Researcher: The target is a muconolactone isomerase domain-containing protein from Actinomycetota.

Target sequence: MNSYMVVATFKDGVTQEEIRELIPAEQAQAKVLEEKGLLGVIKVAMPRRTVFIEAFAQDETDLASTIASLPLAKLWDLEFFATTPPAGTLPQ

Starting nanobody, numbered sequentially along the chain: QVQLQESGGGLVQAGGSLRLSCAASGSTSGIDKMGWYRQAPGKQREFVAISYLDIKLKAGSVKGRFTISRDNAKNTVYLQMNSLEPEDTAVYYCNVRRFGVNYWGQGTQVTVSA

This is the structural model for those sequences.
Amino acid sequence: MNSYMVVATFKDGVTQEEIRELIPAEQAQAKVLEEKGLLGVIKVAMPRRTVFIEAFAQDETDLASTIASLPLAKLWDLEFFATTPPAGTLPQ
Amino acid sequence: QVQLQESGGGLVQAGGSLRLSCAASGSTSGIDKMGWYRQAPGKQREFVAISYLDIKLKAGSVKGRFTISRDNAKNTVYLQMNSLEPEDTAVYYCNVRRFGVNYWGQGTQVTVSA
């Protein structure tokens, strides 16, 4: 399993009503994925219209499949970073 | 079964732009992923961007400078690369997945000079 931070920014024109309508299904699916060990911490920065999603996958294709299963994914522009735990010597 | 034709690479000065194209032909039904990876000399191949079903995912290292787009009618994926930097220098590979099988292009060289 590789670790990723997904940065999901809501597309221009997405309304709060569209988001609100999908929240119950989003929360249900996110819980399923968390229970499978595929999602970790999720943080929201709504002034920036951004969601930060810790995710775990075998590769980027599996990551995309996992994120695509979230109801809100169609409303996001998505980017990610492959991540590792901080080390005491980085960035020496 | 799937043939990939890449184009659009070349030499460009820092700050410049290039647009890569990759057309898939042959047995193209069942393609769920089209995307771009890159490999700099002495480094492992790294992910750049994919179009998977109806979502697009890109590496944060390209910081919105790169945009992936896809024309499903033509089975073609594009990578628009703006504000290019010398660290973007690499061979860029098209990747297509069809029924779980990955196909790779031969790669196109992108060189960004200072």

Modeller: All structures and binding effects here are computational predictions, not experimental measurements.

Researcher: True or false: with R97Y, the binder is predicted to bind less well than the starting design.

Modeller: False; it is predicted to bind better, and becomes the incumbent. Arg97, in the binder's CDR3, only grazes target Thr61, and Tyr97 makes no lasting contact. Elsewhere, binder Lys33 switches its hydrogen bond from target Thr61 to Ser65, and binder Ala59 settles against target Phe80. The benefit may therefore be indirect.

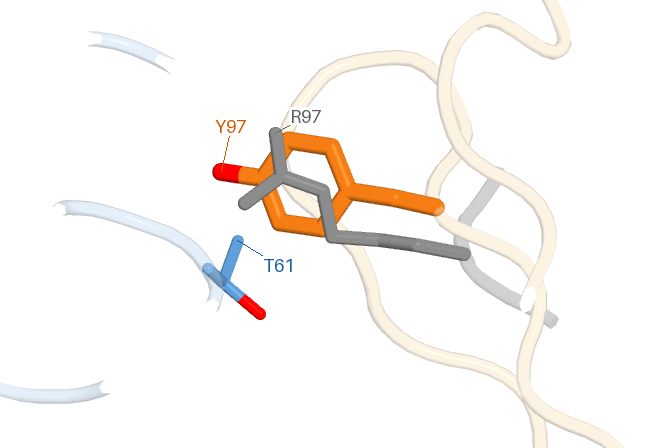
R97Y beside Thr61, with the old side chain gray, the new one orange and target residues blue. In every panel, a dashed line is a polar contact in that particular model; the discussion ignores those that don't recur across predictions.

Researcher: Should we expect K33Y to bind worse than the incumbent?

Modeller: Yes, far worse by prediction. Lys33, in CDR1, lies against target Thr61 and hydrogen-bonds to Ser65, both in a helix. With tyrosine there is no reliable bound structure. A rigid ring probably cannot replace a flexible chain tipped with an amine.

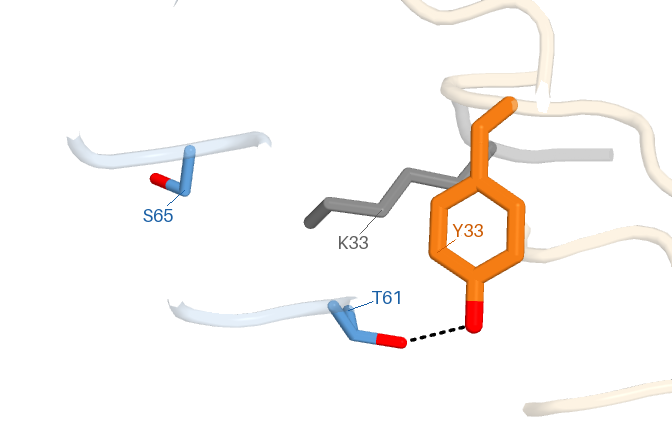
K33Y with target Thr61 and Ser65.

Researcher: Would A59V outcompete the incumbent for the target?

Modeller: No, it is predicted to lose. Ala59, in CDR2, touches Phe80 on a target strand. Valine offers that ring more hydrophobic surface, but the variant's placement is uncertain, so contacts cannot explain the loss.

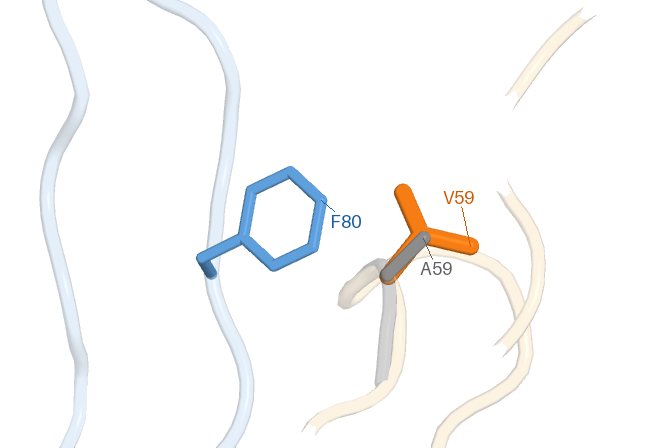
A59V with target Phe80.

Researcher: I only have budget for improvements. Does I55Y qualify?

Modeller: It doesn't; predicted binding falls sharply. Ile55, in CDR2, nestles among target Ala64, Ala68, Ala73 and Leu78, a hydrophobic patch between helix and strand. The tyrosine variant has no dependable binding position, perhaps because its long, hydroxyl-tipped ring overfills that space.

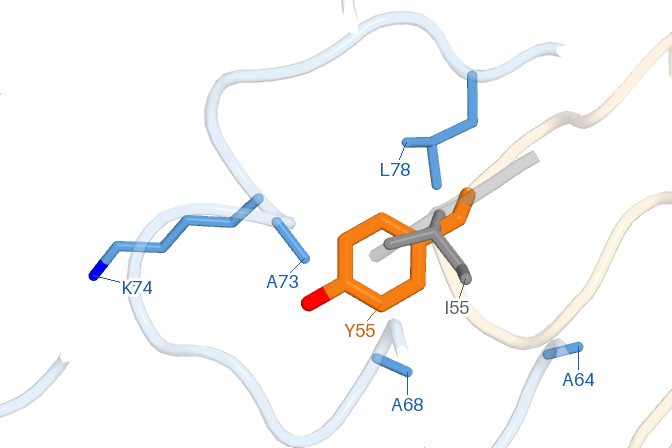
I55Y with target Ala64, Ala68, Ala73, Lys74 and Leu78.

Researcher: Give a verdict on Y52Q: tighter, looser or the same?

Modeller: Much looser, as modelled. Tyr52, also in CDR2, covers target Ala64, Ser65 and Ala68, whose small side chains leave room for a ring against the helix. Glutamine gives no trustworthy complex, and its flexible, polar side chain is probably a poor cover for this surface.

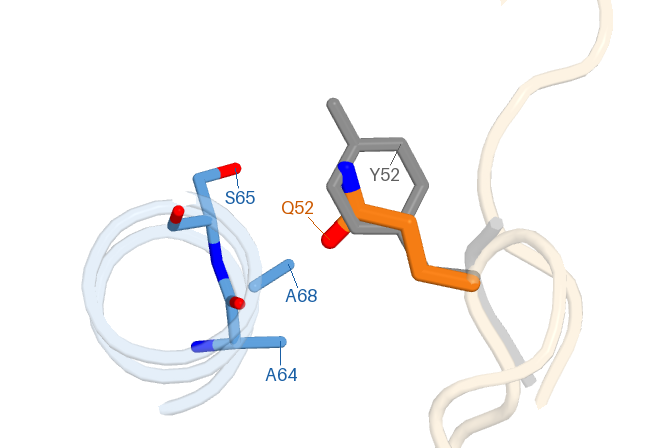
Y52Q with target Ala64, Ser65 and Ala68.

Researcher: True or false: with K33D, the binder no longer matches the incumbent.

Modeller: True; it is predicted to bind far less well, with no clear placement on the target. Aspartate shortens the side chain and reverses its charge. Since tyrosine also fares badly, the contacts with target Thr61 and Ser65 may depend on lysine's combination of reach, flexibility and positive charge.

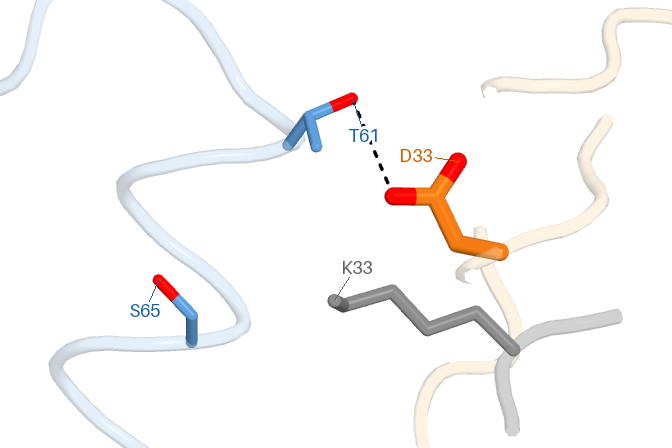
K33D with target Thr61 and Ser65.

Researcher: We are deciding what to keep. Should K58Y bind worse than the incumbent?

Modeller: No, it should bind better according to the prediction, and it joins R97Y in the incumbent. Lys58, in CDR2, forms backbone-to-backbone hydrogen bonds with target Leu78 and Phe80, as neighbouring strands do, and touches Glu79. Tyr58 keeps those bonds and drops the Glu79 contact. With nothing new formed, the contacts leave the gain unexplained.

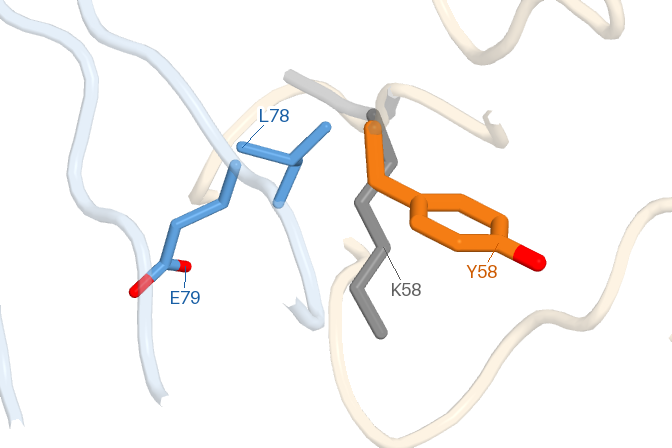
K58Y with target Leu78 and Glu79.

Researcher: With Tyr58 in place, would A59V outcompete the incumbent?

Modeller: Yes, by a wide predicted margin, so the incumbent now carries R97Y/K58Y/A59V. Valine meets target Phe80 as alanine does, plausibly more snugly. Binder Tyr37, in the framework, gains a hydrogen bond to target Thr61, while binder Tyr52 leaves target Ala64. The same mutation loses with Lys58 next door, so its value appears to depend on that neighbour.

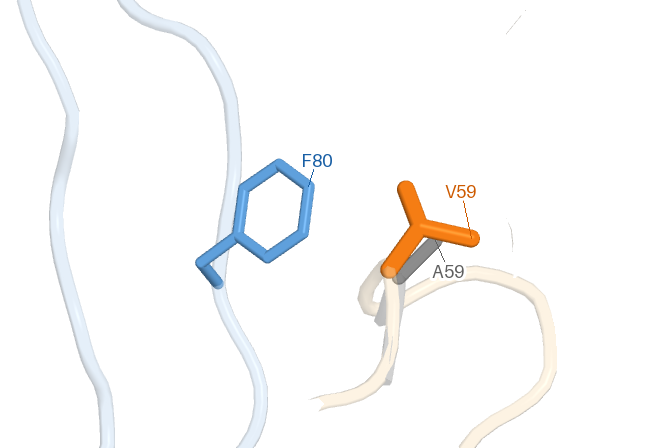
A59V with target Phe80.

Researcher: Does K33Y qualify as an improvement on this incumbent?

Modeller: It doesn't; computed binding drops steeply again. Lys33 still touches target Thr61 and hydrogen-bonds to Ser65, and replacing it again leaves no credible complex. The changes in CDR2 do not seem to make lysine dispensable.

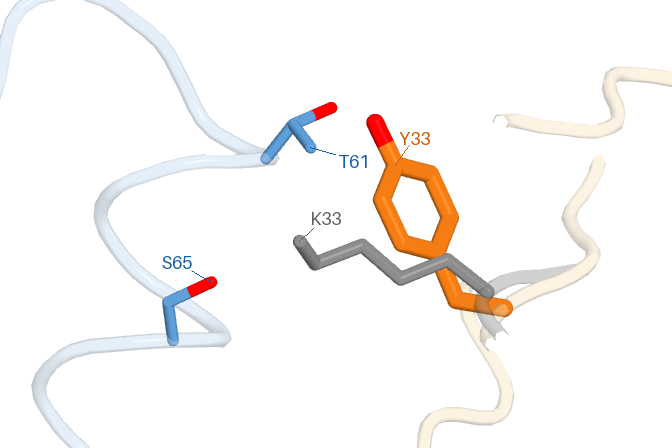
K33Y laid onto the earlier design's pose, with target Thr61 and Ser65.

Researcher: What is the verdict on the reversion Y97R?

Modeller: Far looser, in the prediction. In the current incumbent, Tyr97 both rests against target Thr61 and hydrogen-bonds to it. Arginine keeps the contact but exchanges that bond for a salt bridge with target Asp62. Binder Lys33 also loses its bond to target Ser65, and binder Asp54 leaves target Lys74, although binder Tyr52 regains target Ala64. The salt bridge apparently cannot make up for those losses, perhaps because arginine disturbs the similarly charged Lys33.

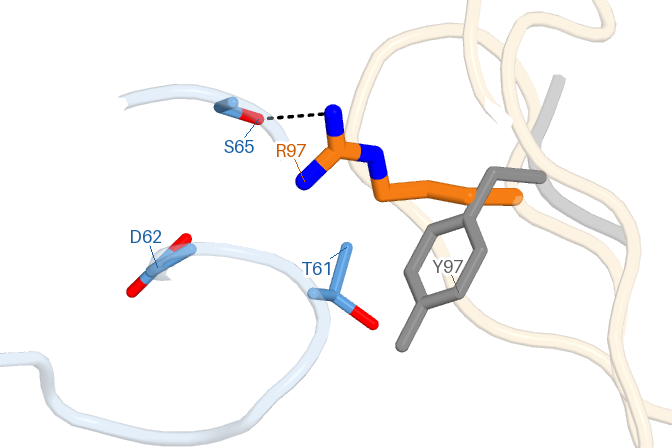
Y97R with target Thr61, Asp62 and Ser65.

Researcher: True or false: T28I leaves the binder weaker than the incumbent.

Modeller: False; it is expected to bind about as well, and the incumbent stays. Neither threonine nor isoleucine at this CDR1 position keeps in touch with the target, so the added hydrophobic surface seems to have no partner.

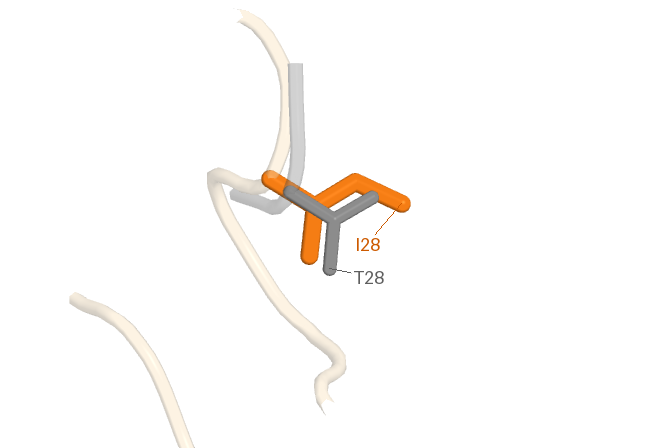
T28I, with no target residue close enough to be drawn.

Researcher: Should Y58S bind worse than the incumbent?

Modeller: Yes, the prediction is worse. Serine preserves the backbone bonds to target Leu78 and Phe80. However, binder Tyr37 loses its hydrogen bond to target Thr61, which binder Ile50 now touches. The side chain at 58 may influence how the rest of the nanobody sits.

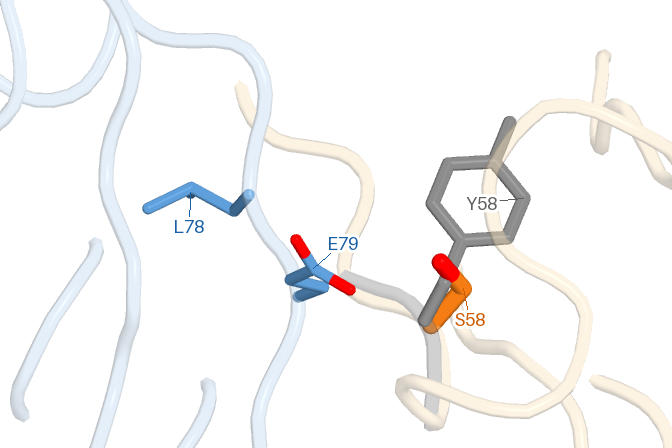
Y58S with target Leu78 and Glu79.

Researcher: Would Y52T win a competition with the incumbent?

Modeller: No, it would be expected to lose. Tyr52 lies across target Ser65 and Ala68, whereas threonine only brushes Ala64 and Ala68. Binder Tyr37, Ile50 and Asp54 also lose their respective links to target Thr61, Ala64 and Lys74. Threonine looks too short to cover the helix and support the surrounding contacts.

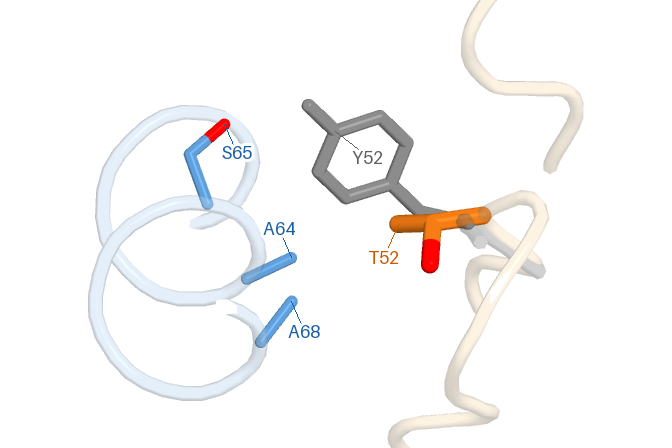
Y52T with target Ala64, Ser65 and Ala68.

Researcher: If I can only afford improvements, does V59N qualify?

Modeller: It doesn't; modelled binding goes down. Asparagine still reaches target Phe80, so the contacts alone don't account for it. A polar amide is probably a poorer partner for that ring than valine's hydrocarbon branches.

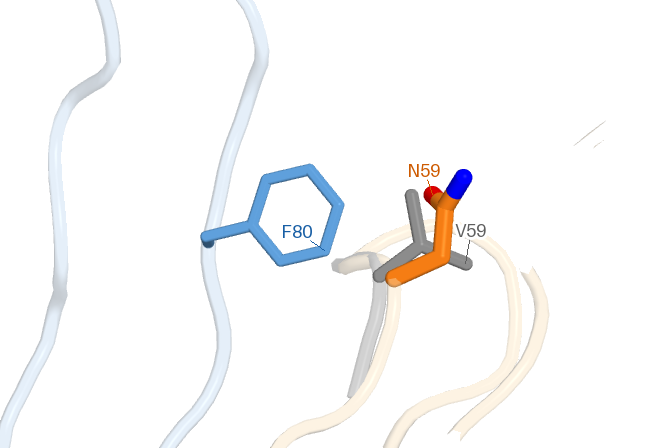
V59N with target Phe80.

Researcher: Tighter, looser or the same for Y58R?

Modeller: Much looser, by prediction. The backbone bonds to target Leu78 and Phe80 persist, but arginine forms no salt bridge with nearby Glu79, and binder Tyr37 loses its bond to target Thr61. As with lysine, a positive charge here seems to offer no advantage over tyrosine.

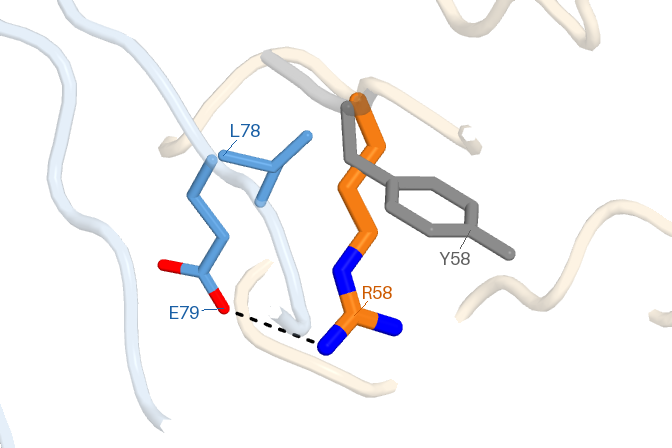
Y58R with target Leu78 and Glu79.

Researcher: True or false: with Y58W, the binder falls behind the incumbent.

Modeller: True; it is predicted to fall far behind. Tryptophan keeps the same backbone bonds to target Leu78 and Phe80, and no other contact changes, so the cause is unclear. An aromatic ring alone is apparently not enough.

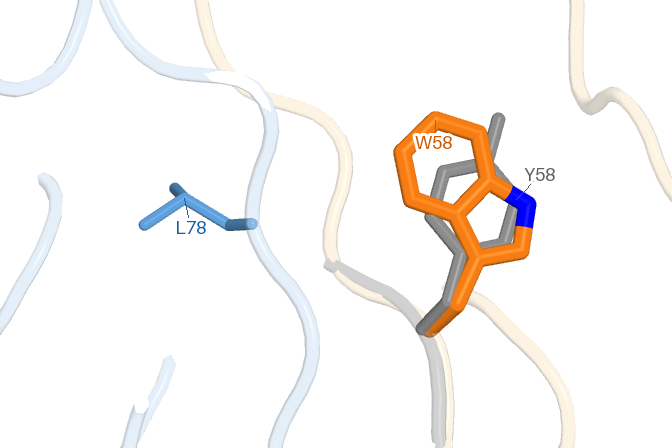
Y58W with target Leu78.

Researcher: In choosing what to keep, should I expect Y52L to bind worse?

Modeller: Yes, it is modelled as worse than the incumbent. Leucine retains the contacts with target Ser65 and Ala68 and adds Ala64, but binder Ile55 comes away from target Ala64 and Ile67. Leucine may cover the helix while supporting the neighbouring fit less well than a flat ring does.

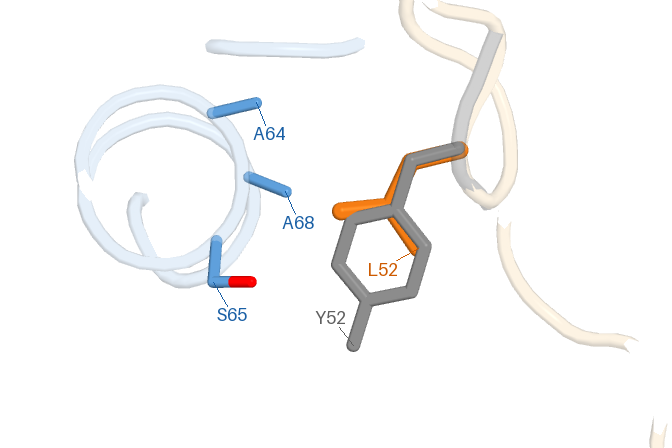
Y52L with target Ala64, Ser65 and Ala68.

Researcher: Would Y52N outcompete the incumbent?

Modeller: No, it is predicted to lose heavily. Asparagine gives up target Ser65 and hardly reaches Ala68. Binder Lys33 leans against Ser65, but binder Ile50, Asp54 and Ile55 part from target Ala64, Lys74 and Ile67, respectively. Both amides tried here fare very poorly, suggesting that this surface prefers broad, largely nonpolar cover.

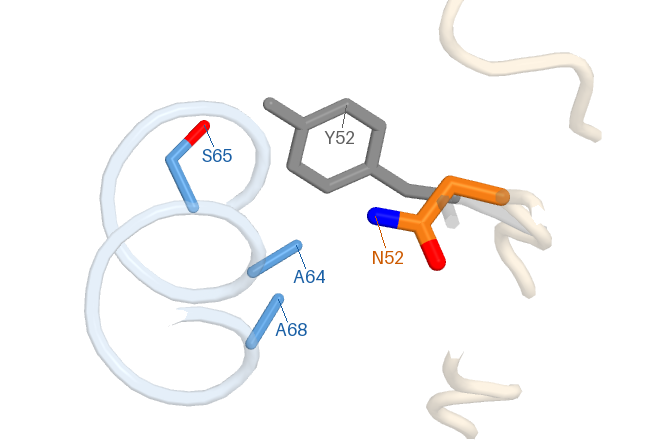
Y52N with target Ala64, Ser65 and Ala68.

Researcher: Does Y58I earn a place in a budget reserved for improvements?

Modeller: It doesn't; predicted binding declines sharply. Isoleucine touches target Glu79 and keeps the backbone bond to Phe80, but loses the one to Leu78. Binder Tyr97 also loses its hydrogen bond to target Thr61, while binder Ile50 and Tyr52 pick up target Thr61 and Ala64, respectively. The new contacts seem a poor trade for weakened strand pairing.

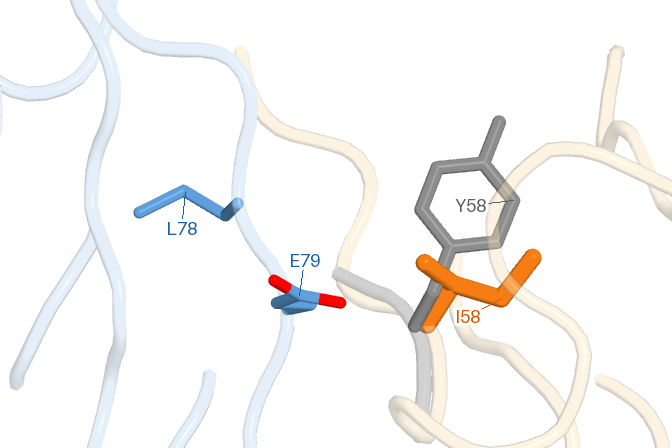
Y58I with target Leu78 and Glu79.

Researcher: Which design is best overall?

Modeller: The one carrying R97Y/K58Y/A59V. It is predicted to bind far better than the start, and its interface is modelled with confidence.

Final sequence: QVQLQESGGGLVQAGGSLRLSCAASGSTSGIDKMGWYRQAPGKQREFVAISYLDIKLYVGSVKGRFTISRDNAKNTVYLQMNSLEPEDTAVYYCNVYRFGVNYWGQGTQVTVSA

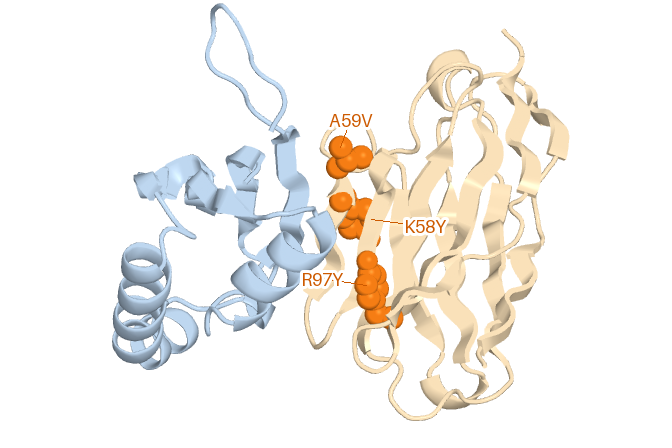
The final complex, with the target pale blue, the binder pale orange and the side chains that differ from the start as orange spheres.

Researcher: What does this target want from a binder?

Modeller: The predictions favor a binder that pairs with the target's strand while covering the adjacent helical surface. Along the strand, binder Tyr58 and Gly60 supply backbone hydrogen bonds, Val59 and Phe47 meet target Phe80, and Leu57 bridges helix and strand. Binder Lys63 adds a salt bridge to target Glu79. Tyrosine is the best residue tried at 58, for reasons the contacts don't settle, and valine at 59 helps only alongside it.

On the helical side, the predictions favor an aliphatic Ile55 in the hydrophobic patch, a broad Tyr52 ring over target Ser65 and Ala68, and a long, flexible Lys33 reaching Ser65. Binder Tyr37 and Tyr97 provide hydrogen bonds to target Thr61. Binder positions 37, 47, 57, 60 and 63 are never varied, so their preferences remain untested.

The predictions argue against tyrosine or aspartate at 33, smaller or more polar residues at 52, tyrosine at 55, asparagine at 59 and arginine at 97. At 58, they disfavor serine and especially arginine, tryptophan and isoleucine. An added contact, even a salt bridge, is not expected to help when the surrounding fit suffers.